# An antibody Fv against RuvA

## The RuvA surface

The binder covered a patch of helices, loops and strand residues on RuvA from Salinibacter ruber, a subunit of the Holliday junction branch migration complex. Lysines and arginines lay across this surface, alongside several acidic residues and stretches of exposed backbone. Every structure and every change in binding described here was predicted by computation, and none was measured.

Target sequence: MIDYVSGTLVDKTTDSALVDVNGLGYRVHVPTSTYKRLPDTDEEVTLHTYHYLREDDESLYGFATKAERTVFETMTGVSRVGPKLALSALSAMTPTELRDHVMEGDKSRLTQISGVGTKTADRLIVELRDRLADLDVLEDTSPLSGGSDARAEARADALEALTELGLSKADAERSIRQVLRDNAGIQSADELVRRALKADQE

Starting Fv: VH: QVQLQESGPGLVRPSQTLSLTCTVSGYSISSGYYWSWVRQPPGRGLEWIGYIYYSGSTDYNPSLKSRVTMLRDTSKNQFSLRLSSVTAADTAVYYCARDSYTYGSGDYYNPFDYWGQGSLVTVSS VL: DIQMTQSPSSLSASVGDRVTITCRASQSISSYLNWYQQKPGKAPKLLIYAASSLQSGVPSRFSGSGSGTDFTFTISSLQPEDIATYYCQQSYDTPLTFGQGTKVEIK

Here is the predicted structure of the unmutated complex.
Amino acid sequence: MIDYVSGTLVDKTTDSALVDVNGLGYRVHVPTSTYKRLPDTDEEVTLHTYHYLREDDESLYGFATKAERTVFETMTGVSRVGPKLALSALSAMTPTELRDHVMEGDKSRLTQISGVGTKTADRLIVELRDRLADLDVLEDTSPLSGGSDARAEARADALEALTELGLSKADAERSIRQVLRDNAGIQSADELVRRALKADQE
Amino acid sequence: QVQLQESGPGLVRPSQTLSLTCTVSGYSISSGYYWSWVRQPPGRGLEWIGYIYYSGSTDYNPSLKSRVTMLRDTSKNQFSLRLSSVTAADTAVYYCARDSYTYGSGDYYNPFDYWGQGSLVTVSS
Amino acid sequence: DIQMTQSPSSLSASVGDRVTITCRASQSISSYLNWYQQKPGKAPKLLIYAASSLQSGVPSRFSGSGSGTDFTFTISSLQPEDIATYYCQQSYDTPLTFGQGTKVEIK
Repeated sequence: MIDYVSGTLVDKTTDSALVDVNGLGYRVHVPTSTYKRLPDTDEEVTLHTYHYLREDDESLYGFATKAERTVFETMTGVSRVGPKLALSALSAMTPTELRDHVMEGDKSRLTQISGVGTKTADRLIVELRDRLADLDVLEDTSPLSGGSDARAEARADALEALTELGLSKADAERSIRQVLRDNAGIQSADELVRRALKADQE
Repeated sequence: QVQLQESGPGLVRPSQTLSLTCTVSGYSISSGYYWSWVRQPPGRGLEWIGYIYYSGSTDYNPSLKSRVTMLRDTSKNQFSLRLSSVTAADTAVYYCARDSYTYGSGDYYNPFDYWGQGSLVTVSS
Repeated sequence: DIQMTQSPSSLSASVGDRVTITCRASQSISSYLNWYQQKPGKAPKLLIYAASSLQSGVPSRFSGSGSGTDFTFTISSLQPEDIATYYCQQSYDTPLTFGQGTKVEIK
């Protein structure tokens, strides 16, 4: 229910942030990657949040990026994966690294996550492989692929345009992926949209 | 209600293959959980042999790995153990077991919460 | 392989006594530590999971504590039906491994 918190950072620890929102103090659990991006106390902060609720557990989790929240939500939405495990994974590796290791079935890298042994690594691979497969379409703002900043921006802009034109998010992502597979040199959002609409036709 | 039942020969000659089957009722072995074999030599402690995850993925105790095969038959809701080239040291009570997912402290845990009754297998000439 | 060292190997105590068993892992296993009770001729029975969580239907006189490498199992007031061998077991890493067991007897 709580999608974000925005307010004054009152206090921070290596795994939490206390955010004052007009007199309401929210204690938000964060991965190390988000802790490192927190401002100094008394400064403004906005965190993407996930409200984890069970009969016997209630906590608010927070992230500097939507990519991290999406991974956390995807992981905890899978049966037999809890928020502690999901937070440990995001503290140990990026969303892209996690997806890649899960897709590759790389148990040795997954067991490097604090609290993850071989039995848990097996579970992560089986339960998450299909759920993480499309993460990079929406979250790739990385400068690490040659020319990739322009391509990533074009993909994001094209996705937004296609969904405004009436395609489901899943159909838009599929169409863009197909266009880029067939035409790797495209770096224009307009060109991606035009080709994706043509490819989406019955 | 989940129940596990071991079956197979109680006596195996040295150098032969020990074969045991665990029949599961009350839950489909392809729907979840880890399905394990654990053995206990008479008067001794417990030794994990291996598991098959509901996906079909297996992991075996390295001390036995060269001699162990675990398989499942999902149409009969059974999983099995084959241990080749047995010796007297393989005489034990063999248990099949399942773990259940149990939430606690922000995570899920997988203890052995369902066990079969155990089947004594004697290796003797 | 993660070795589980259980202590003592046996003990005798009177009805009503507090009984304590320790289990040490050769490396950190977080809280992936379980305790089982085994009576002669029977399969093991789960008592404690996640180091300290009591399994449903298990009497409250049983408890567990610890994290990392050092774990403790306690029977607050020993009863005659508690005569058994008790095992710790780690479920962090394969091979899954058990302590050697602690036989508990009544004096």

Binder residues carry H: for the heavy chain or L: for the light chain, and residues without a prefix belong to RuvA. Numbering runs sequentially along each chain and follows no antibody scheme. Each mutant was made from the current lead, the best design up to that point, and compared with it.

## The heavy-chain loops and aromatic contacts

Mutating H:tyrosine 33 to aspartate was predicted to destabilize the complex greatly. This CDR-H1 tyrosine had no steady contact with RuvA, yet the mutant could not be placed reliably on the target. The contacts did not explain the loss, although the ring may have supported the shape of its loop.

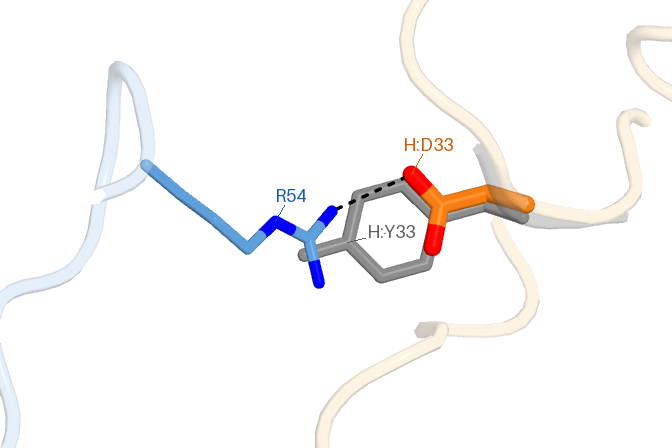
H:tyrosine 33 to aspartate with RuvA Arg54, the old binder overlaid on the new pose, showing the old side chain in gray, the new in orange and the target in blue. The close-ups each come from a single predicted structure, whose polar contacts are dashed; the discussion ignores those that don't recur across predictions.

With H:tyrosine 51 to isoleucine and H:tyrosine 103 to glutamate, the modelled interaction got much weaker. H:Tyr51 in CDR-H2 had rested against Lys119 and hydrogen-bonded to Asp122. H:Tyr103 in CDR-H3 had lain against Arg54, Asp57 and Pro83, with a hydrogen bond to Asp57. The mutant's pose was uncertain, but losing either ring, or bringing a carboxylate toward Asp57, could have been responsible.

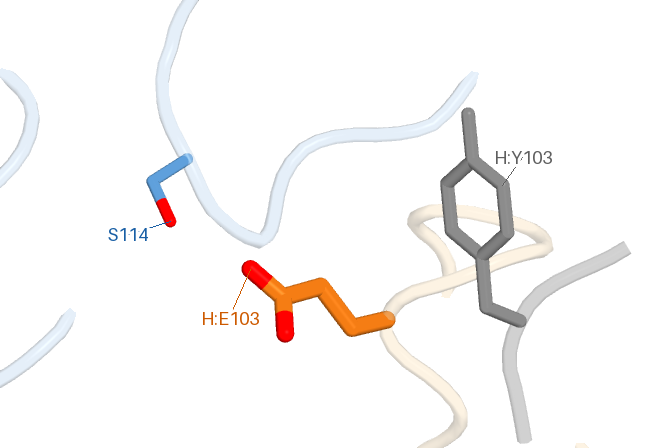
H:tyrosine 103 to glutamate with RuvA Ser114, the old binder overlaid on the new pose.

The next mutant combined H:aspartate 59 to threonine, H:threonine 102 to serine and H:aspartate 107 to serine, and was predicted to be strongly destabilizing. H:Asp59 had sat near the like-charged Asp122, while H:Thr102 had no consistent partner. H:Asp107 had leaned on Lys84 and hydrogen-bonded to the Leu85 backbone. An aspartate suits such a site near the start of a helix, so its loss was a plausible cause, though it was not tested alone and no dependable pose emerged.

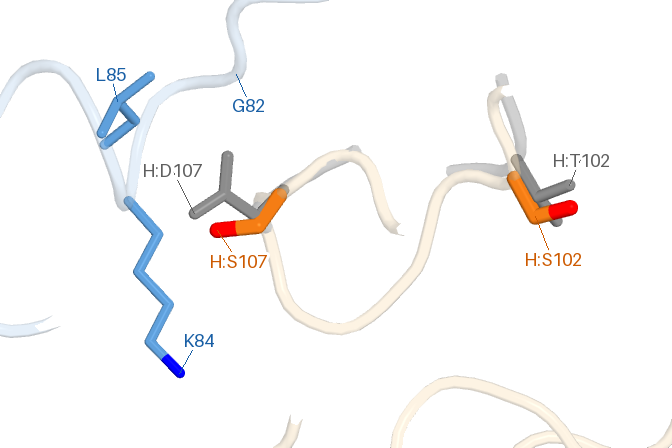
H:aspartate 107 to serine and H:threonine 102 to serine, with RuvA Gly82, Lys84 and Leu85.

Together, H:tyrosine 34 to glutamate, H:tyrosine 101 to glutamate and L:tyrosine 92 to valine weakened the modelled interaction. H:Tyr34 had packed against Lys119 and bonded to its backbone, and H:Tyr101 had covered Arg80. L:Tyr92 had run along Gly115, Val116 and Gly117, with a main-chain hydrogen bond to Thr118. The new binding mode was unresolved. Any attraction between the glutamates and the basic residues apparently failed to make up for the missing rings.

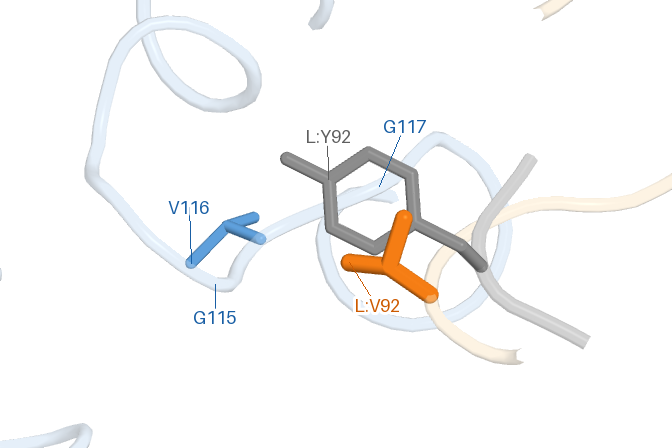
L:tyrosine 92 to valine, with RuvA Gly115, Val116 and Gly117.

## The RuvA helix from Thr118 to Arg123

A mutant carrying H:aspartate 59 to threonine, H:threonine 102 to tyrosine, L:aspartate 93 to serine and L:threonine 94 to aspartate was predicted to stabilize the complex, and became the current lead. H:Thr59 only grazed Asp122, probably relieving the earlier repulsion, and H:Tyr102 found no steady partner. In CDR-L3, L:Ser93 packed against Thr118 and kept the bond to its backbone, but lost the one to its side chain. L:Asp94 bonded to Thr118 through its own backbone and touched Lys119, while putting a new negative charge near Asp122.

Elsewhere, H:Tyr53 gained packing against Glu127 and H:Tyr54 lost it against Val126. The hydrogen bonds from H:Tyr34 to Lys119 and from H:Tyr51 to Asp122 also disappeared. No single mutation could be credited for the net gain.

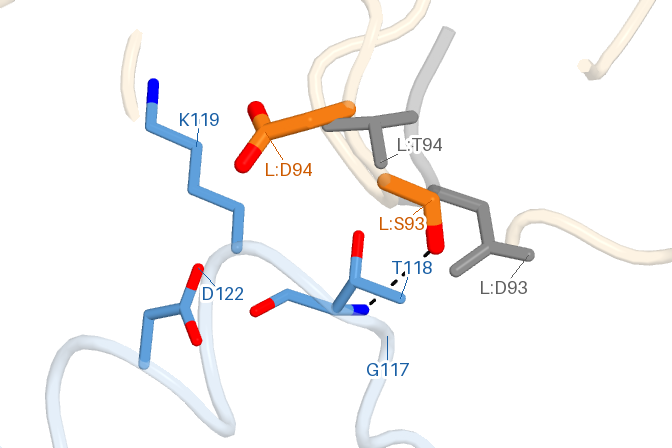
L:aspartate 93 to serine and L:threonine 94 to aspartate, with RuvA Gly117, Thr118, Lys119 and Asp122.

Changing H:tyrosine 34 to glutamine, H:tyrosine 108 to glutamate, L:serine 91 to glutamate and L:tyrosine 92 to tryptophan made the modelled interaction far weaker. H:Tyr108 had hydrogen-bonded to Arg54 while covering Arg80, Val81 and Gly82, a double role that glutamate would be unlikely to fill. H:Tyr34 and, faintly, L:Ser91 had touched Lys119, and L:Tyr92 had lined the loop from Gly115 to Gly117. The pose became unreliable, and the effects could not be separated.

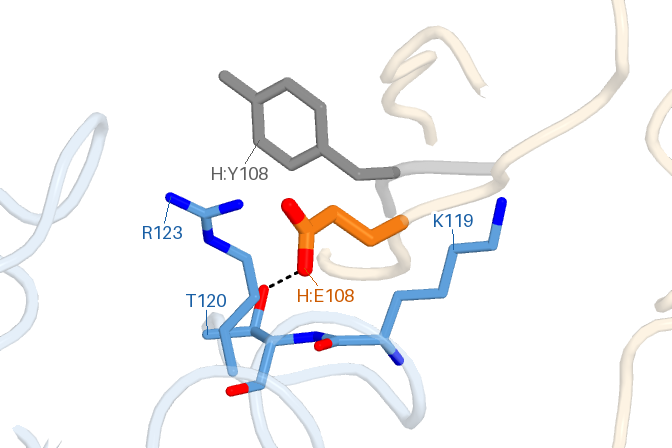
H:tyrosine 108 to glutamate with RuvA Lys119, Thr120 and Arg123, the old binder overlaid on the new pose.

H:glycine 104 to threonine and H:asparagine 110 to glutamate, made with the reversions L:serine 93 to aspartate and L:aspartate 94 to threonine, strengthened the modelled interaction. H:Asn110 had packed against Lys119 and hydrogen-bonded to Arg123, whereas the longer, charged H:Glu110 formed salt bridges with both. L:Thr94 regained its side-chain bond to Thr118 and removed the charge beside Asp122, and L:Tyr92 recovered its main-chain bond to Thr118. L:Asp93 kept the serine's contacts, and H:Thr104, like the glycine, made no lasting ones. Better charge matching along the helix was a likely explanation, and all four mutations were carried forward.

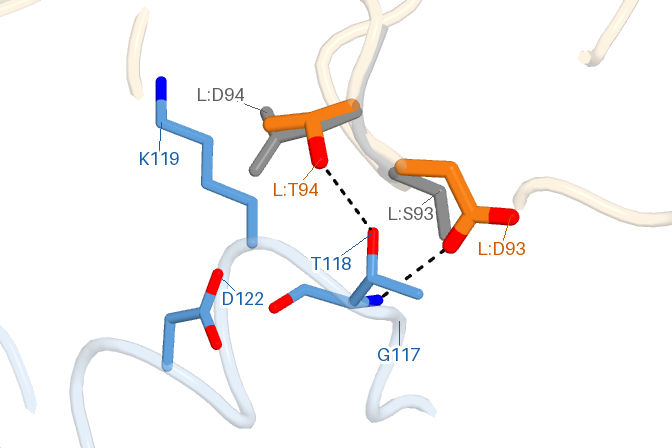
L:aspartate 94 to threonine and L:serine 93 to aspartate, with RuvA Gly117, Thr118, Lys119 and Asp122.

## The surroundings of RuvA Arg80 and Lys119

Pairing H:glycine 32 to aspartate with L:serine 91 to aspartate was predicted to destabilize the complex severely. H:Asp32 made a salt bridge with Arg80 where the glycine had no steady contact, and L:Asp91 made one with Lys119, which the serine had only brushed. H:Tyr34, H:Tyr51 and H:Tyr53 also gained hydrogen bonds. However, H:Tyr103 lost its packing against Arg54 and its bond to Asp57, and H:Gly106 lost its main-chain bond to Lys84. The new charge pairs seemed to come at the expense of how CDR-H3 was seated.

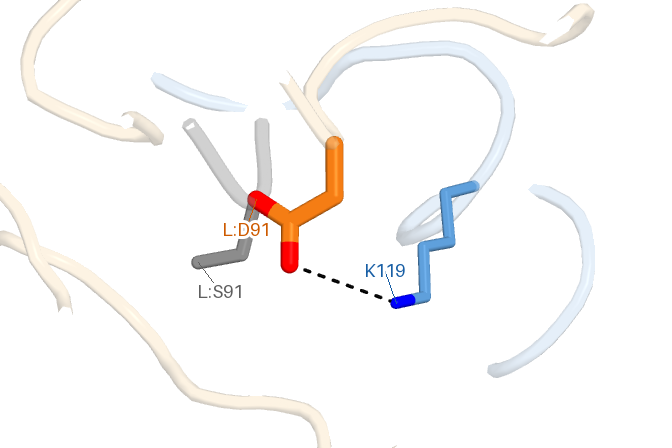
L:serine 91 to aspartate, with RuvA Lys119.

After H:threonine 104 to glycine, L:serine 91 to tyrosine and L:leucine 96 to tyrosine, the modelled interaction was much weaker. Both light-chain residues had been in marginal contact with Lys119, and H:Thr104 had no regular partner. No trustworthy pose was found. Since earlier leads had accommodated H:Gly104, crowding by the new rings was the more plausible cause.

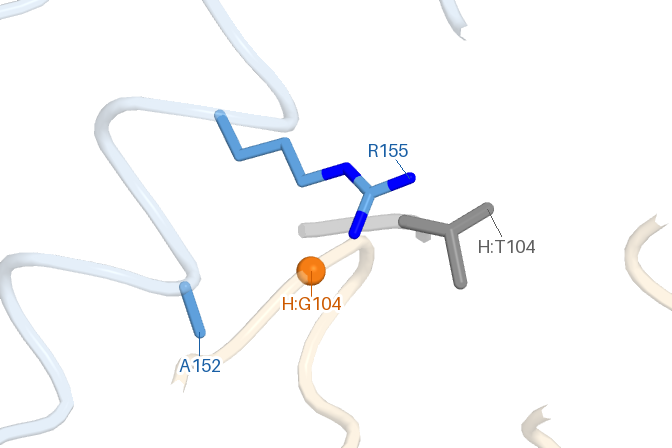
H:threonine 104 to glycine with RuvA Ala152 and Arg155, the old binder overlaid on the new pose.

On its own, H:glycine 32 to aspartate left the predicted stability about the same and was not kept. The salt bridge with Arg80 formed again, perhaps repaying little more than the cost of taking water away from the charges. This result pointed to L:Asp91 as the damaging member of the earlier pair.

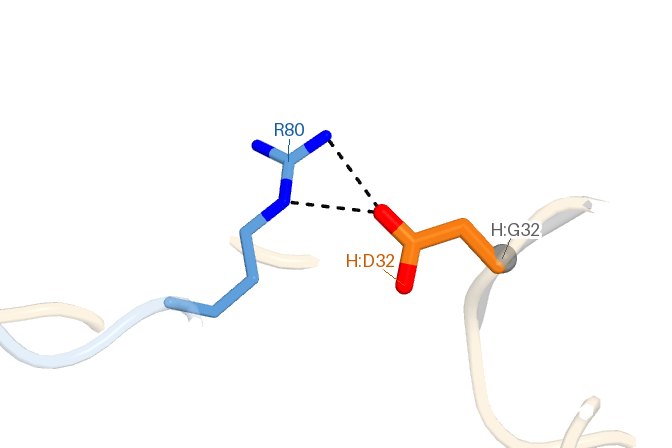
H:glycine 32 to aspartate, with RuvA Arg80.

Combining H:glycine 32 to aspartate with H:serine 100 to aspartate and H:serine 105 to glycine was predicted to stabilize the complex, and this mutant became the current lead. H:Asp32 again paired with Arg80. Like the serines they replaced, H:Asp100 made no steady contact and H:Gly105 only skimmed Lys84. Nearby, H:Asp99 switched its salt bridge from Lys119 to Arg80, and H:Glu110 shifted its packing the same way. Because H:Asp32 alone had been neutral, one or both CDR-H3 mutations presumably helped indirectly, perhaps by settling the loop around Arg80.

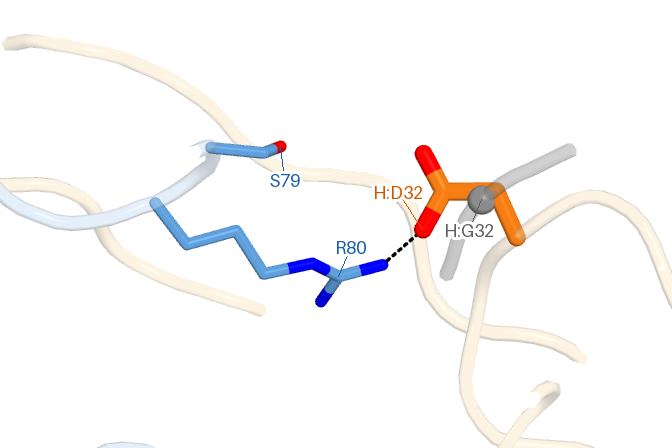
H:glycine 32 to aspartate, with RuvA Ser79 and Arg80.

## The CDR-L3 and CDR-H3 contacts

The single mutation L:threonine 94 to tyrosine sharply weakened the modelled interaction. The threonine had bonded to Thr118 through both backbone and side chain, and without it the binder had no well-defined placement. Tyrosine carries its hydroxyl much farther out and was probably too large for this close approach.

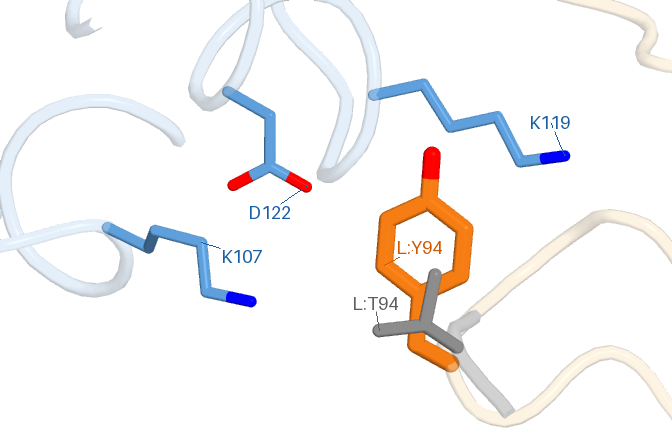
L:threonine 94 to tyrosine with RuvA Lys107, Lys119 and Asp122, the old binder overlaid on the new pose.

For H:tyrosine 109 to tryptophan together with L:threonine 94 to tyrosine, a large destabilization was predicted. H:Tyr109 had no steady target contact, the threonine that bonded to Thr118 was again missing, and the pose was uncertain. As L:Tyr94 had been so costly alone, little could be learned about the tryptophan.

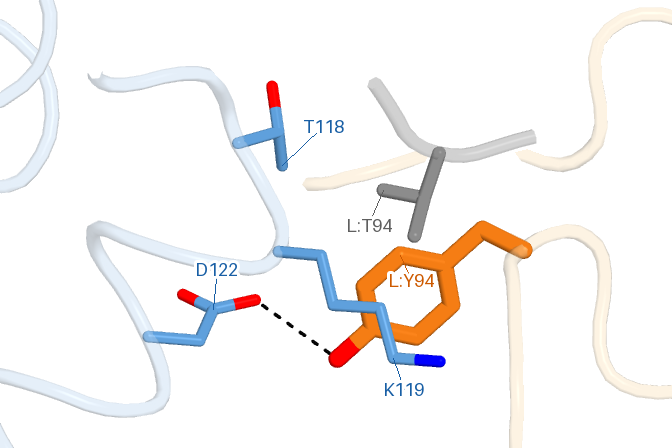
L:threonine 94 to tyrosine, with RuvA Thr118, Lys119 and Asp122.

Mutating H:glycine 105 to serine and H:tyrosine 108 to tryptophan gave a far weaker modelled interaction, with no convincing pose. H:Gly105 had scarcely met Lys84, and serine had served there in earlier leads, so suspicion fell mainly on H:Trp108. Its larger ring lacks the hydroxyl suited to bonding with Arg54 and may have fitted poorly over Arg80, Val81 and Gly82.

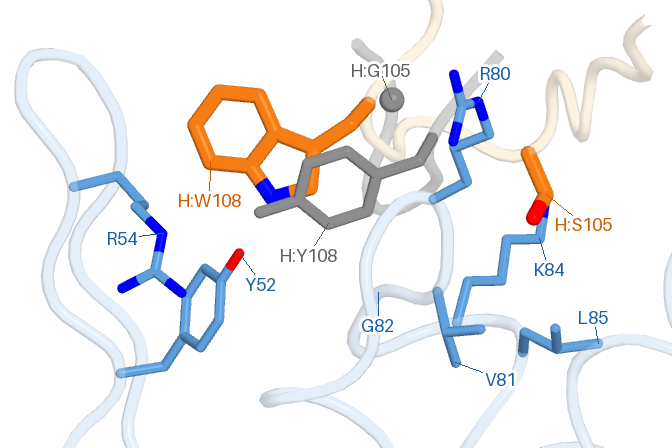
H:tyrosine 108 to tryptophan and H:glycine 105 to serine, with RuvA Tyr52, Arg54, Arg80, Val81, Gly82, Lys84 and Leu85.

## The interface as a whole

The best design was the lead that brought in H:Asp32, H:Asp100 and H:Gly105. It also retained H:Thr59, H:Tyr102, H:Thr104 and H:Glu110, with the light chain back at its starting sequence. Its modelled interaction was far stronger than that of the starting Fv, and its interface was predicted with confidence.

Final Fv: VH: QVQLQESGPGLVRPSQTLSLTCTVSGYSISSDYYWSWVRQPPGRGLEWIGYIYYSGSTTYNPSLKSRVTMLRDTSKNQFSLRLSSVTAADTAVYYCARDDYYYTGGDYYEPFDYWGQGSLVTVSS VL: DIQMTQSPSSLSASVGDRVTITCRASQSISSYLNWYQQKPGKAPKLLIYAASSLQSGVPSRFSGSGSGTDFTFTISSLQPEDIATYYCQQSYDTPLTFGQGTKVEIK

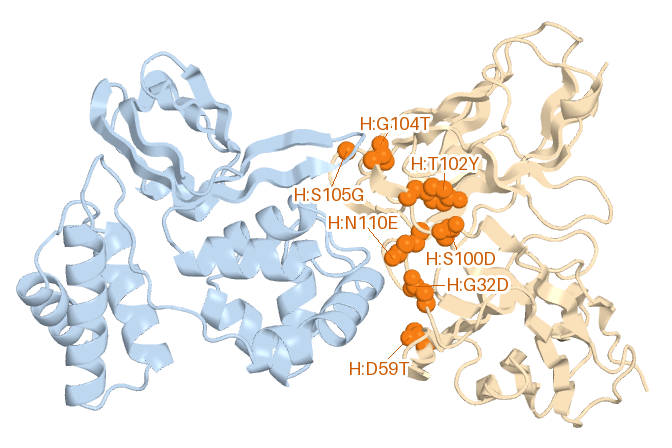
The whole final complex, with RuvA in pale blue, the binder in pale orange and the side chains that differ from the start as orange spheres.

The predictions favored acidic heavy-chain residues facing RuvA's basic ones: H:Glu110 reaching Arg80, Lys119 and Arg123, H:Asp32 and H:Asp99 at Arg80, and H:Asp107 by Lys84 and the Leu85 backbone. Near the acidic Asp122, the best design used the small, neutral H:Thr59 and L:Thr94, the latter joining L:Asp93 in holding Thr118. Tyrosines supplied most of the packing, with H:Tyr34, H:Tyr51, H:Tyr53 and H:Tyr54 along the helix from Lys119 to Glu127, H:Tyr101, H:Tyr103 and H:Tyr108 around Arg54 and Arg80, and L:Tyr92 on the Gly115 loop.

The predictions disfavored tyrosine in place of L:Thr94 and aspartate in place of H:Tyr33. They also went against every mutant that replaced a contacting tyrosine or made L:Ser91 acidic or bulky, although those mutations were only tried in combinations. A new salt bridge was not enough by itself, and added charge was favored only where the existing aromatic packing and backbone hydrogen bonds of CDR-H3 survived.